Designing a minibinder against a TlpA family protein disulfide reductase

A site built mostly from loops poses a mixed chemical problem. Here, aromatic and aliphatic side chains lie among charges of both signs and exposed backbone, so a binder must cover greasy patches without stranding polar groups. The target was a TlpA family protein disulfide reductase from unclassified Alphaproteobacteria, and the binder was a helical protein of 76 residues. Every structure and binding outcome here was predicted, and none was measured.

Target sequence: MSLRPVISAALLALFAAACQPADAPAAEAPAATETAAAPETAAPAGPSQLASFKTGQFENLDFDTELSIPTAKFVDAEGKEHSFADYAGKVVVYNIWAEWCGPCVEEMPSLARLQKAFAGKDVVVVPVAFGFGKGVTLETTLAKFKELVGSDLPFYYDGELAVNGEARTGALPATIIYDKTGKEVARLIYPAEWDAPDAVALVQAVLDGQS

Starting binder sequence: QRPEFYRLLSLDNLYWMAEKYGNAKKLSPSEIRRFLRFFEMQRESVEERGESRLSPEELELYKELRRIYRKLAERQ

Predicted starting complex, target first:
């Protein structure tokens, strides 16, 4: 009846070392450090160093999304292609907006003031327009953008929904903060006053290397 | 406060999308691709945050767009 040493001994020609199946004596033990050649999986991160910012207008600040900065291209006012590679090594405040989005329009001037607060520092505010909707074109969106902020921020347009699709926000307005390595450290899918002291402190903390 | 889930899902936009994308013979491949990407972004928002945020009329139009999405996606 003991004919089933169901041991894939053949396959394991080279692994049967540890589990000799047959009525083995009680052995001992083991040892053996099986080296799982796992490329490291990072240990679970502790709580975000930015957690204290999750209050007031930032009560919905999200630290759980760990996407890298998008790599898809978008265009400027002249239709020239750009990507976030243009801003490598800087903190990026990526803003997704649309001309028909009332809260997006309302907050846009504060994003321009945020950029001014970081003049000469390694922080860039990068609005990229969500180029989809009835009557939406690059030209209509550019006209709205100039009305809101003039030349105080760069104009970018995502007519292909590629870069905005990579961000996976699902709603507008959305603002995502990337550290200098291109790692997402926070997102807010909600409008904010981006030149308020708490917003400036949040961006400063990211610039200082908190995550 | 919560993110706005209805920015592109207003009745005017929903009717526009249903009309424009409901006839695949009038659509270029680029138009199809843009609609598929748009719908996928909105599906996550609507289905994770609940259809109860849509009025009954908005919900019916959303379901129509979902049928259109499935038909166009089969052609890709």
């Amino acid at each position: 009846m003991s004919l089933r040493p169901v041991i894939s001994a053949a396959l394991l020609a080279l692994f049967a070392a540890a589990c000799q199946p047959a009525d083995a004596p009680a052995a001992e033990a083991p040892a053996a450090t099986e080296t799982a050649a796992a490329p490291e999986t990072a240990a679970p991160a502790g709580p975000s160093q930015l957690a204290s910012f999750k209050t007031g207008q930032f009560e919905n600040l999200d630290f759980d999304t760990e996407l890298s900065i998008p790599t898809a291209k978008f265009v400027d006012a002249e239709g020239k292609e750009h990507s976030f590679a243009d801003y490598a090594g800087k903190v990026v405040v990526y803003n997704i907006w649309a001309e028909w989005c009332g809260p997006c329009v309302e907050e846009m001037p504060s994003l321009a003031r945020l950029q001014k607060a970081f003049a000469g520092k390694d922080v860039v505010v990068v609005p990229v327009a969500f180029g989809f909707g009835k009557g939406v074109t690059l030209e209509t969106t550019l006209a709205k953008f100039k009305e809101l902020v003039g030349s105080d921020l760069p104009f970018y347009y995502d007519g292909e929904l590629a870069v905005n699709g990579e961000a996976r926000t699902g709603a507008l307005p959305a603002t995502i903060i990337y550290d200098k390595t291109g790692k997402e450290v926070a997102r807010l899918i909600y409008p904010a006053e981006w030149d308020a002291p708490d917003a400036v402190a949040l961006v400063q903390a990211v610039l200082d290397g908190q995550s | 406060q919560r993110p706005e889930f209805y920015r592109l899902l207003s009745l005017d936009n929903l009717y526009w999308m249903a009309e424009k994308y409901g006839n695949a013979k009038k659509l270029s491949p680029s138009e199809i691709r843009r609609f598929l990407r748009f719908f996928e972004m909105q599906r996550e928002s609507v289905e994770e945050r609940g259809e109860s945020r849509l009025s009954p009329e908005e919900l019916e139009l959303y379901k129509e767009l979902r049928r259109i999405y499935r038909k166009l996606a089969e052609r890709q």

In the starting model, the binder's N-terminal loop lay against target Trp100, Phe130 and Ala171. Its first helix met Phe132, Gly133 and Lys134, while its second ran from Phe132 past Glu160 and Leu161 to Gly170. A script chose the swaps, making each set on the running best. All swaps are in the binder, and residues numbered 100 or higher always belong to the target.

The first step, R34Q/E44D, left predicted affinity about unchanged and was not kept. Gln34, in the second helix, preserved the arginine's hydrogen bonds to the Gly131 and Gly159 backbone and its contact with Phe132, while adding Leu161. Asp44 lost a marginal contact with Arg168. A positive charge at position 34 thus appeared dispensable.

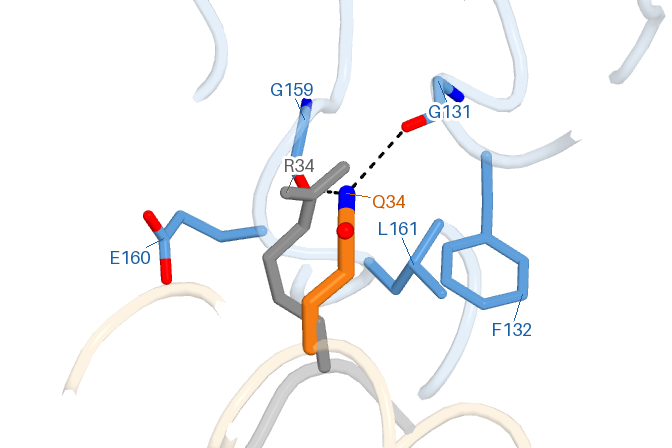
R34Q beside target Gly131, Phe132, Gly159, Glu160 and Leu161, with the old side chain gray, the new one orange and the target's residues blue. These views use one predicted model apiece and draw its polar contacts as dashes; only those that persist from model to model count as bonds in the text.

Relative to the running best, W16E/Y62F was predicted to strongly disfavor complex formation and was dropped. The variant could not be placed reliably on the target. Trp16 in the first helix had covered Phe132, Gly133 and Lys134, whereas Tyr62 in the third had no lasting contact. Losing the broad indole is the likelier cause, though the swaps were not separated.

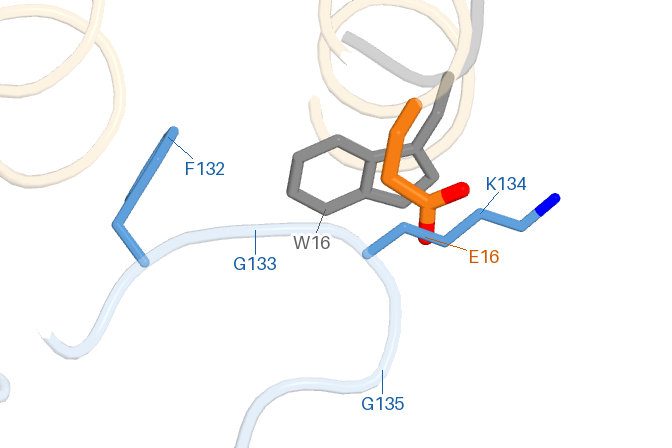
W16E laid onto the earlier design's pose, near target Phe132, Gly133, Lys134 and Gly135.

The predicted effect of Q1V/E4W was much weaker binding, and it was discarded. Again, no dependable complex emerged. In the N-terminal loop, Gln1 had only grazed Tyr190, and Glu4 had brushed Pro103 and Leu172. Such light contacts do not explain so large a loss.

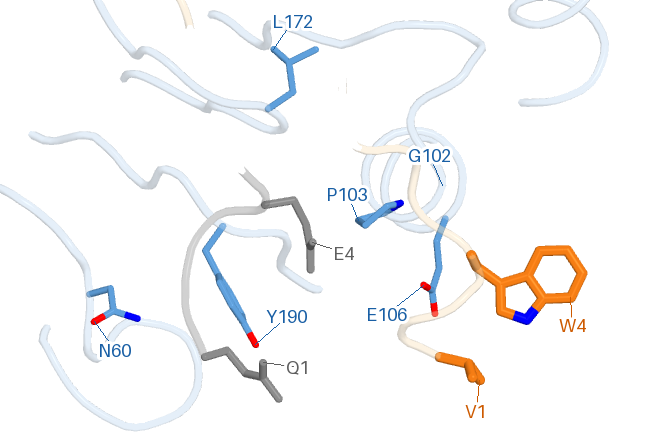
E4W and Q1V laid onto the earlier design's pose, near target Asn60, Gly102, Pro103, Glu106, Leu172 and Tyr190.

With S30D/R34V, binding was expected to be better, and this became the running best. Val34 gave up the arginine's backbone hydrogen bonds but nestled against Phe132, Glu160 and Leu161. Asp30 lost the serine's faint contact with Glu160, and binder Leu8 gained Ala171 and Leu172. A compact hydrophobic group may suit the surface between Phe132 and Leu161, although neither swap was tested alone.

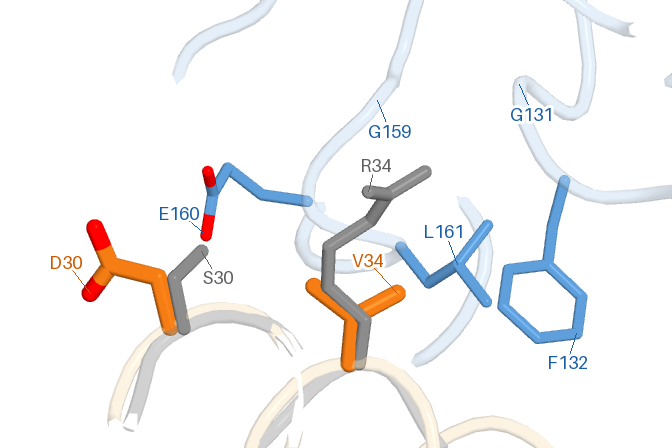
R34V and S30D beside target Gly131, Phe132, Gly159, Glu160 and Leu161.

D12P/R37K sharply lowered predicted affinity and was rejected. Lys37 still touched Leu161 but lacked the arginine's hydrogen bond to the Glu160 backbone. Pro12 lost a slight contact with Lys134. The binder moved, and its Asn13 and Ser45 lost their hydrogen bonds to the Lys134 and Gly170 backbone. Either lysine's poorer hydrogen-bonding reach or proline's constraint on the first helix could have been responsible.

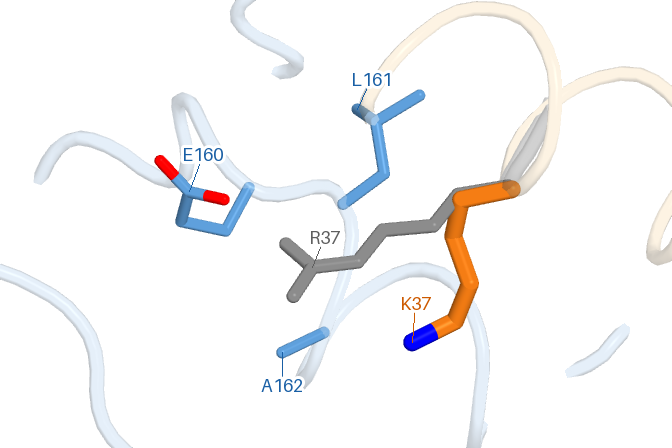
R37K near target Glu160, Leu161 and Ala162, with the old binder laid onto the new pose.

M17A/D30R seemed to favor complex formation in the models and was carried forward. Where Asp30 had made no lasting contact, Arg30 formed a salt bridge with Glu160 and a hydrogen bond to the Gly159 backbone. Ala17 gave up the methionine's contact with Phe132. As the binder resettled, its Arg2 reached Tyr190, while Leu8 left Leu172 and Phe38 left Phe130. Matching the acidic Glu160 with a cation plausibly outweighed these losses.

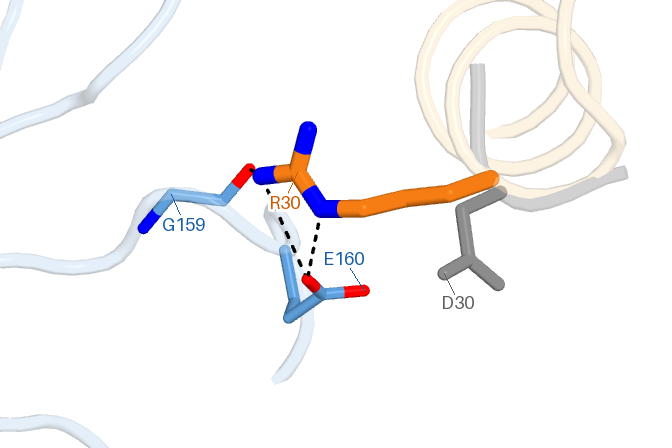
D30R beside target Gly159 and Glu160.

After E4F/L8F, modelled binding was neither stronger nor weaker, so the running best stood. Neither loop residue had been holding the target steadily. In a shifted pose, Phe4 only skimmed target Asn60 and Tyr190, and Phe8 found no stable partner. The added rings apparently covered too little surface to matter.

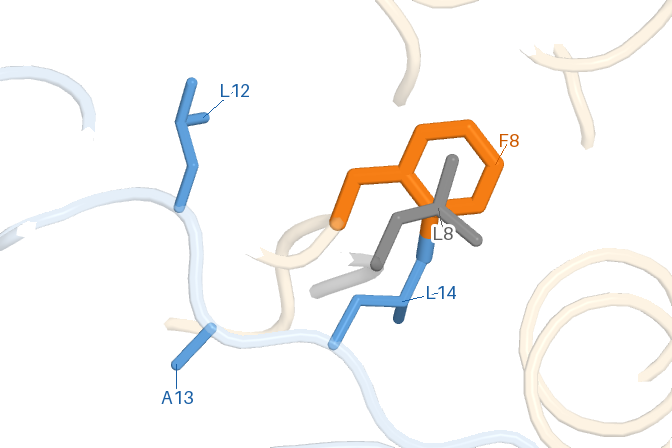
L8F with target Leu12, Ala13 and Leu14, the old binder laid onto the new pose.

With F5L/L9I/F38A, binding was predicted to be comparable, and the swaps were not kept. Phe5 had rested against Pro103, Pro173 and Tyr190, but Leu5 only brushed Pro103 and Leu172. Ile9 kept Phe132 and lost Trp100, while Ala38 still touched Phe132. The binder shifted and its Leu8 regained Leu172, which may have compensated. Neither phenylalanine looked essential.

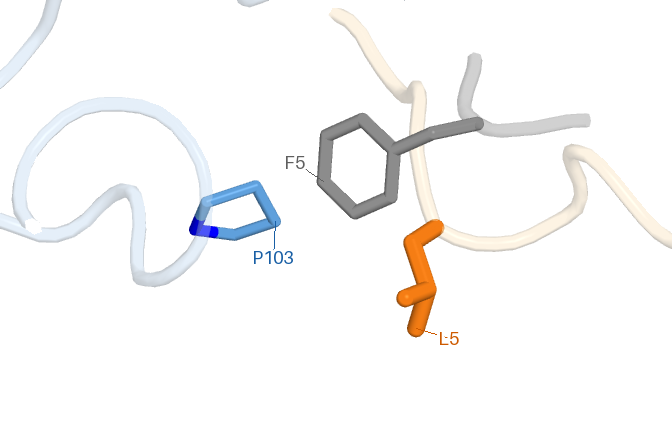
F5L near target Pro103, with the old binder laid onto the new pose.

V34A/F38Y cut predicted affinity greatly and was set aside. Ala34 kept Phe132 and Glu160 but no longer reached Leu161, and Tyr38 met Phe132 as phenylalanine had. The binder moved, costing Arg30 its bond to Gly159 and Arg2 its contact with Tyr190. Alanine may have underfilled the space at 34, or the new hydroxyl at 38 may have been poorly accommodated.

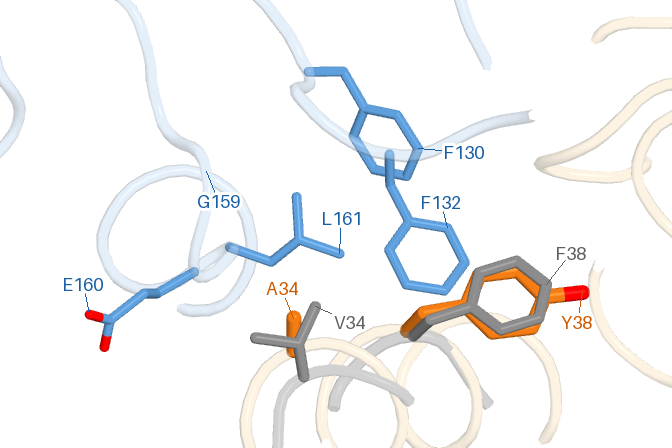
V34A and F38Y beside target Phe130, Phe132, Gly159, Glu160 and Leu161.

Compared with the running best, Y21P/R37H was computed to disfavor the complex heavily and was dropped. No trustworthy binding mode was found. Tyr21 had leaned on Phe132, and Arg37 had touched Leu161 while holding Glu160 through a salt bridge and a backbone hydrogen bond. Proline could disrupt the first helix, and the shorter, mostly neutral histidine would be a poor substitute for arginine.

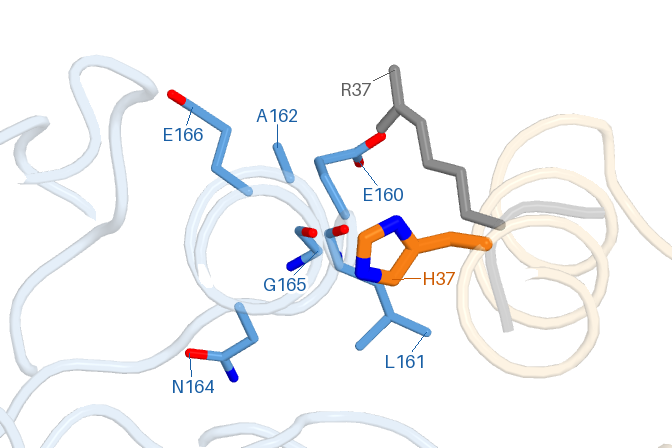
R37H laid onto the earlier design's pose, near target Glu160, Leu161, Ala162, Asn164, Gly165 and Glu166.

The expected effect of S10E/R49I on binding was negligible, and it was not adopted. Although the binder shifted, Glu10 lay against Trp100 as serine had. Ile49 lost only the arginine's glancing contacts with Thr169 and Ile189. Both positions appeared peripheral.

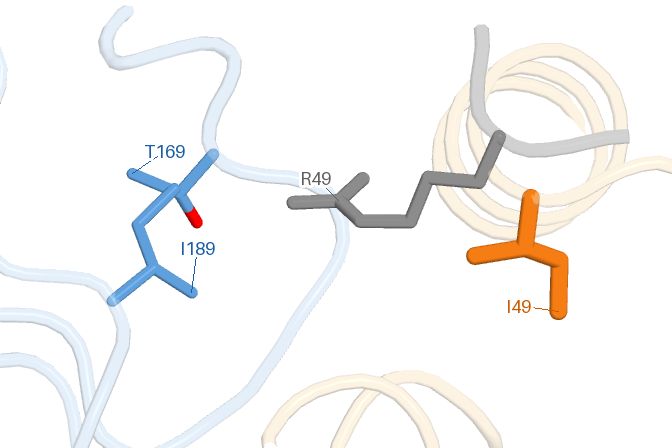
R49I near target Thr169 and Ile189.

With N13E/E44R, binding was expected to be poorer, so the pair was rejected. In an altered pose, Glu13 kept the hydrogen bond to the Lys134 backbone but traded Gly133 for Trp100. Glu44 had formed a salt bridge with Arg168, whereas Arg44 pressed a like charge against it. That lost attraction may have cost something here, but so might an acid beside Trp100.

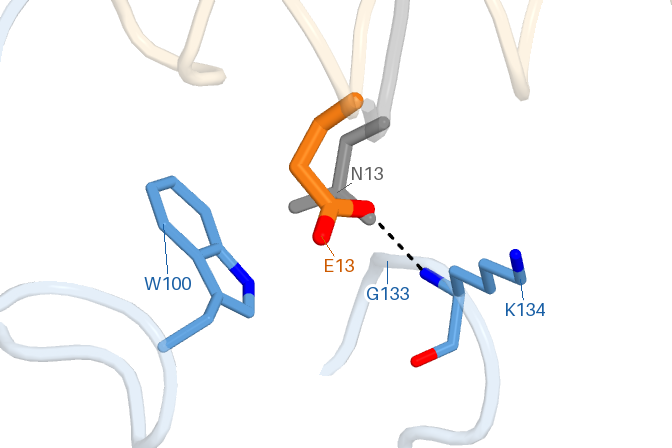
N13E beside target Trp100, Gly133 and Lys134.

R7E/W16E lowered predicted affinity by a wide margin and was discarded. Glu7 grazed Gly170 and Ala171 as arginine had, and Glu16 still reached Phe132, Gly133 and Lys134. The binder moved, however, with Leu9 leaving Trp100 and Phe132, Arg2 leaving Tyr190, and Tyr6 arriving at Trp100 and Cys101. This second loss with W16E suggested that a carboxylate cannot replace an indole even when it touches the same residues.

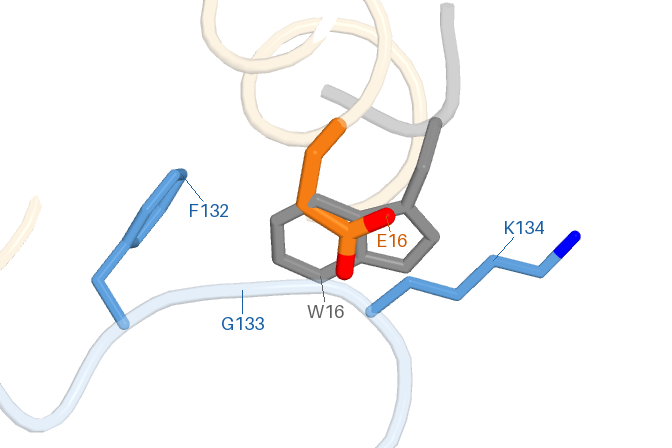
W16E beside target Phe132, Gly133 and Lys134.

F5L/F38W/Q42M seemed to leave modelled complex formation unaffected and was not retained. Leu5 exchanged Pro103, Pro173 and Tyr190 for Ala171 and Ile189. Trp38 extended from Phe132 to Phe130 and Leu161, while position 42 stayed off the target. Position 38 had now accepted both alanine and tryptophan, so size alone was unlikely to explain the earlier loss with tyrosine.

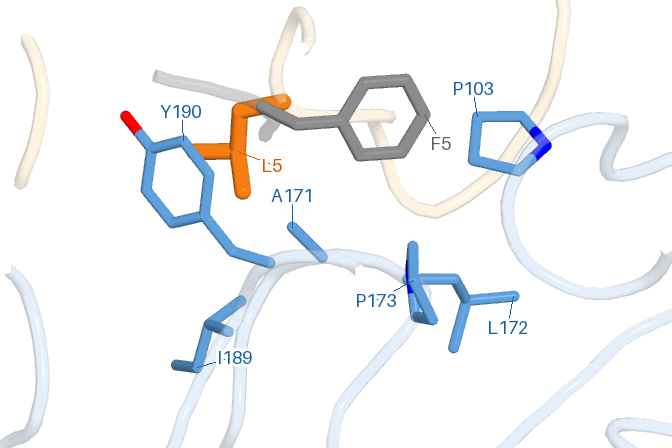
F5L among target Pro103, Ala171, Leu172, Pro173, Ile189 and Tyr190.

The predicted effect of M41F/E44R/E48R was stronger binding, and it became the running best. Met41 had touched Phe130 and Gly165, while Phe41 spread across Phe130, Asn164, Gly170, Ala171 and Leu172. Arg44 again replaced the salt bridge with a like charge near Arg168, but now also lay along Thr169 and Gly170. Position 48 remained out of contact. The binder shifted, bringing Tyr6 onto Gly170 and Ala171 and Ala17 onto Phe132, which Leu9 left. Since E44R had also appeared in a losing pair, the ring filling this largely nonpolar patch is the most plausible contributor, though it was not isolated.

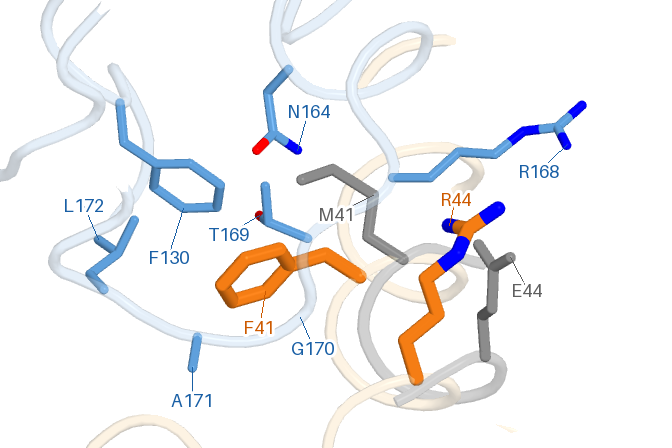
M41F and E44R beside target Phe130, Asn164, Arg168, Thr169, Gly170, Ala171 and Leu172.

With R30S/R37D, binding was computed to be far poorer, and the running best stayed. Both arginines had engaged Glu160. Ser30 only brushed Glu160, Leu161 and Ala162, and the binder took up a different pose in which Asp37 paired with Arg168. That new salt bridge apparently could not replace the grip on the acidic loop.

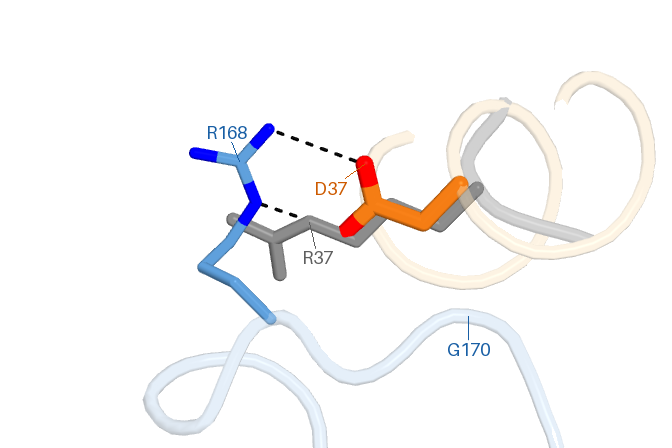
R37D near target Arg168 and Gly170, with the old binder laid onto the new pose.

W16Q/V34Y/R44W greatly reduced predicted affinity and was rejected. Gln16 kept Lys134 but lost Phe132 and Gly133. Tyr34 bonded to the Gly131 backbone and left Glu160, while Trp44 covered the same residues as arginine without the charge repulsion. The binder shifted, pulling Phe5 off Pro173 and Pro191. Removing Trp16 again looked costly, although the bulk of Tyr34 or Trp44 may have contributed.

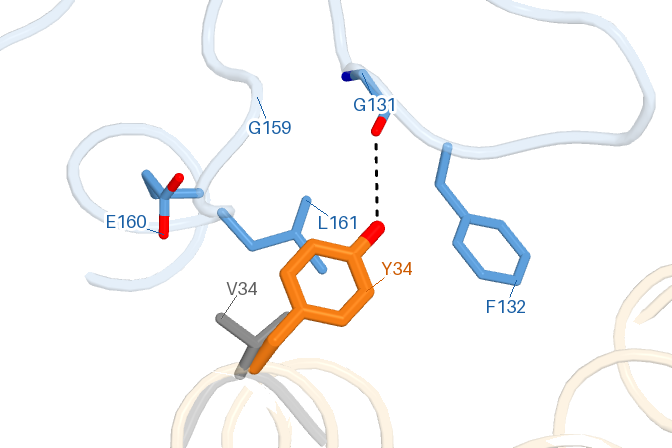
V34Y near target Gly131, Phe132, Gly159, Glu160 and Leu161, with the old binder laid onto the new pose.

The best design overall came from the M41F/E44R/E48R step and differed from the start by M17A/S30R/R34V/M41F/E44R/E48R. It was predicted to bind far better than the starting binder, with a confidently modelled interface.

Final binder sequence: QRPEFYRLLSLDNLYWAAEKYGNAKKLSPREIRVFLRFFEFQRRSVERRGESRLSPEELELYKELRRIYRKLAERQ

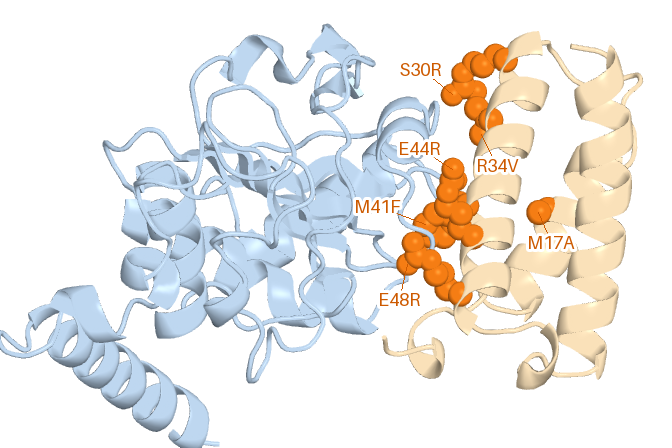
The whole final complex, with the target pale blue, the binder pale orange and the side chains that differ from the start as orange spheres.

The predictions favor a binder that surrounds target Phe132 with hydrophobic side chains: tryptophan at 16, supported by Tyr21, and a compact valine at 34. They favor arginines at 30 and 37 to engage Glu160 and the neighboring backbone, and phenylalanine at 41 to cover the patch from Phe130 to Leu172. Binder Asn13 and Ser45 supplied backbone hydrogen bonds to Lys134 and Gly170, and Arg2 paired with target Glu59. Positions 5 and 38 accepted some other hydrophobic residues, while 10, 42 and 49 looked permissive. The mixed results at 44 established no preferred charge opposite Arg168.

The predictions argue against polar replacements for Trp16, against replacing Arg37 even with lysine, and against proline in the first helix. Alanine or tyrosine at 34 also appeared only in much weaker predicted binders. Because the swaps always came in groups, these preferences remain inferences, best supported at 16 and 37, where every replacement accompanied a large predicted loss.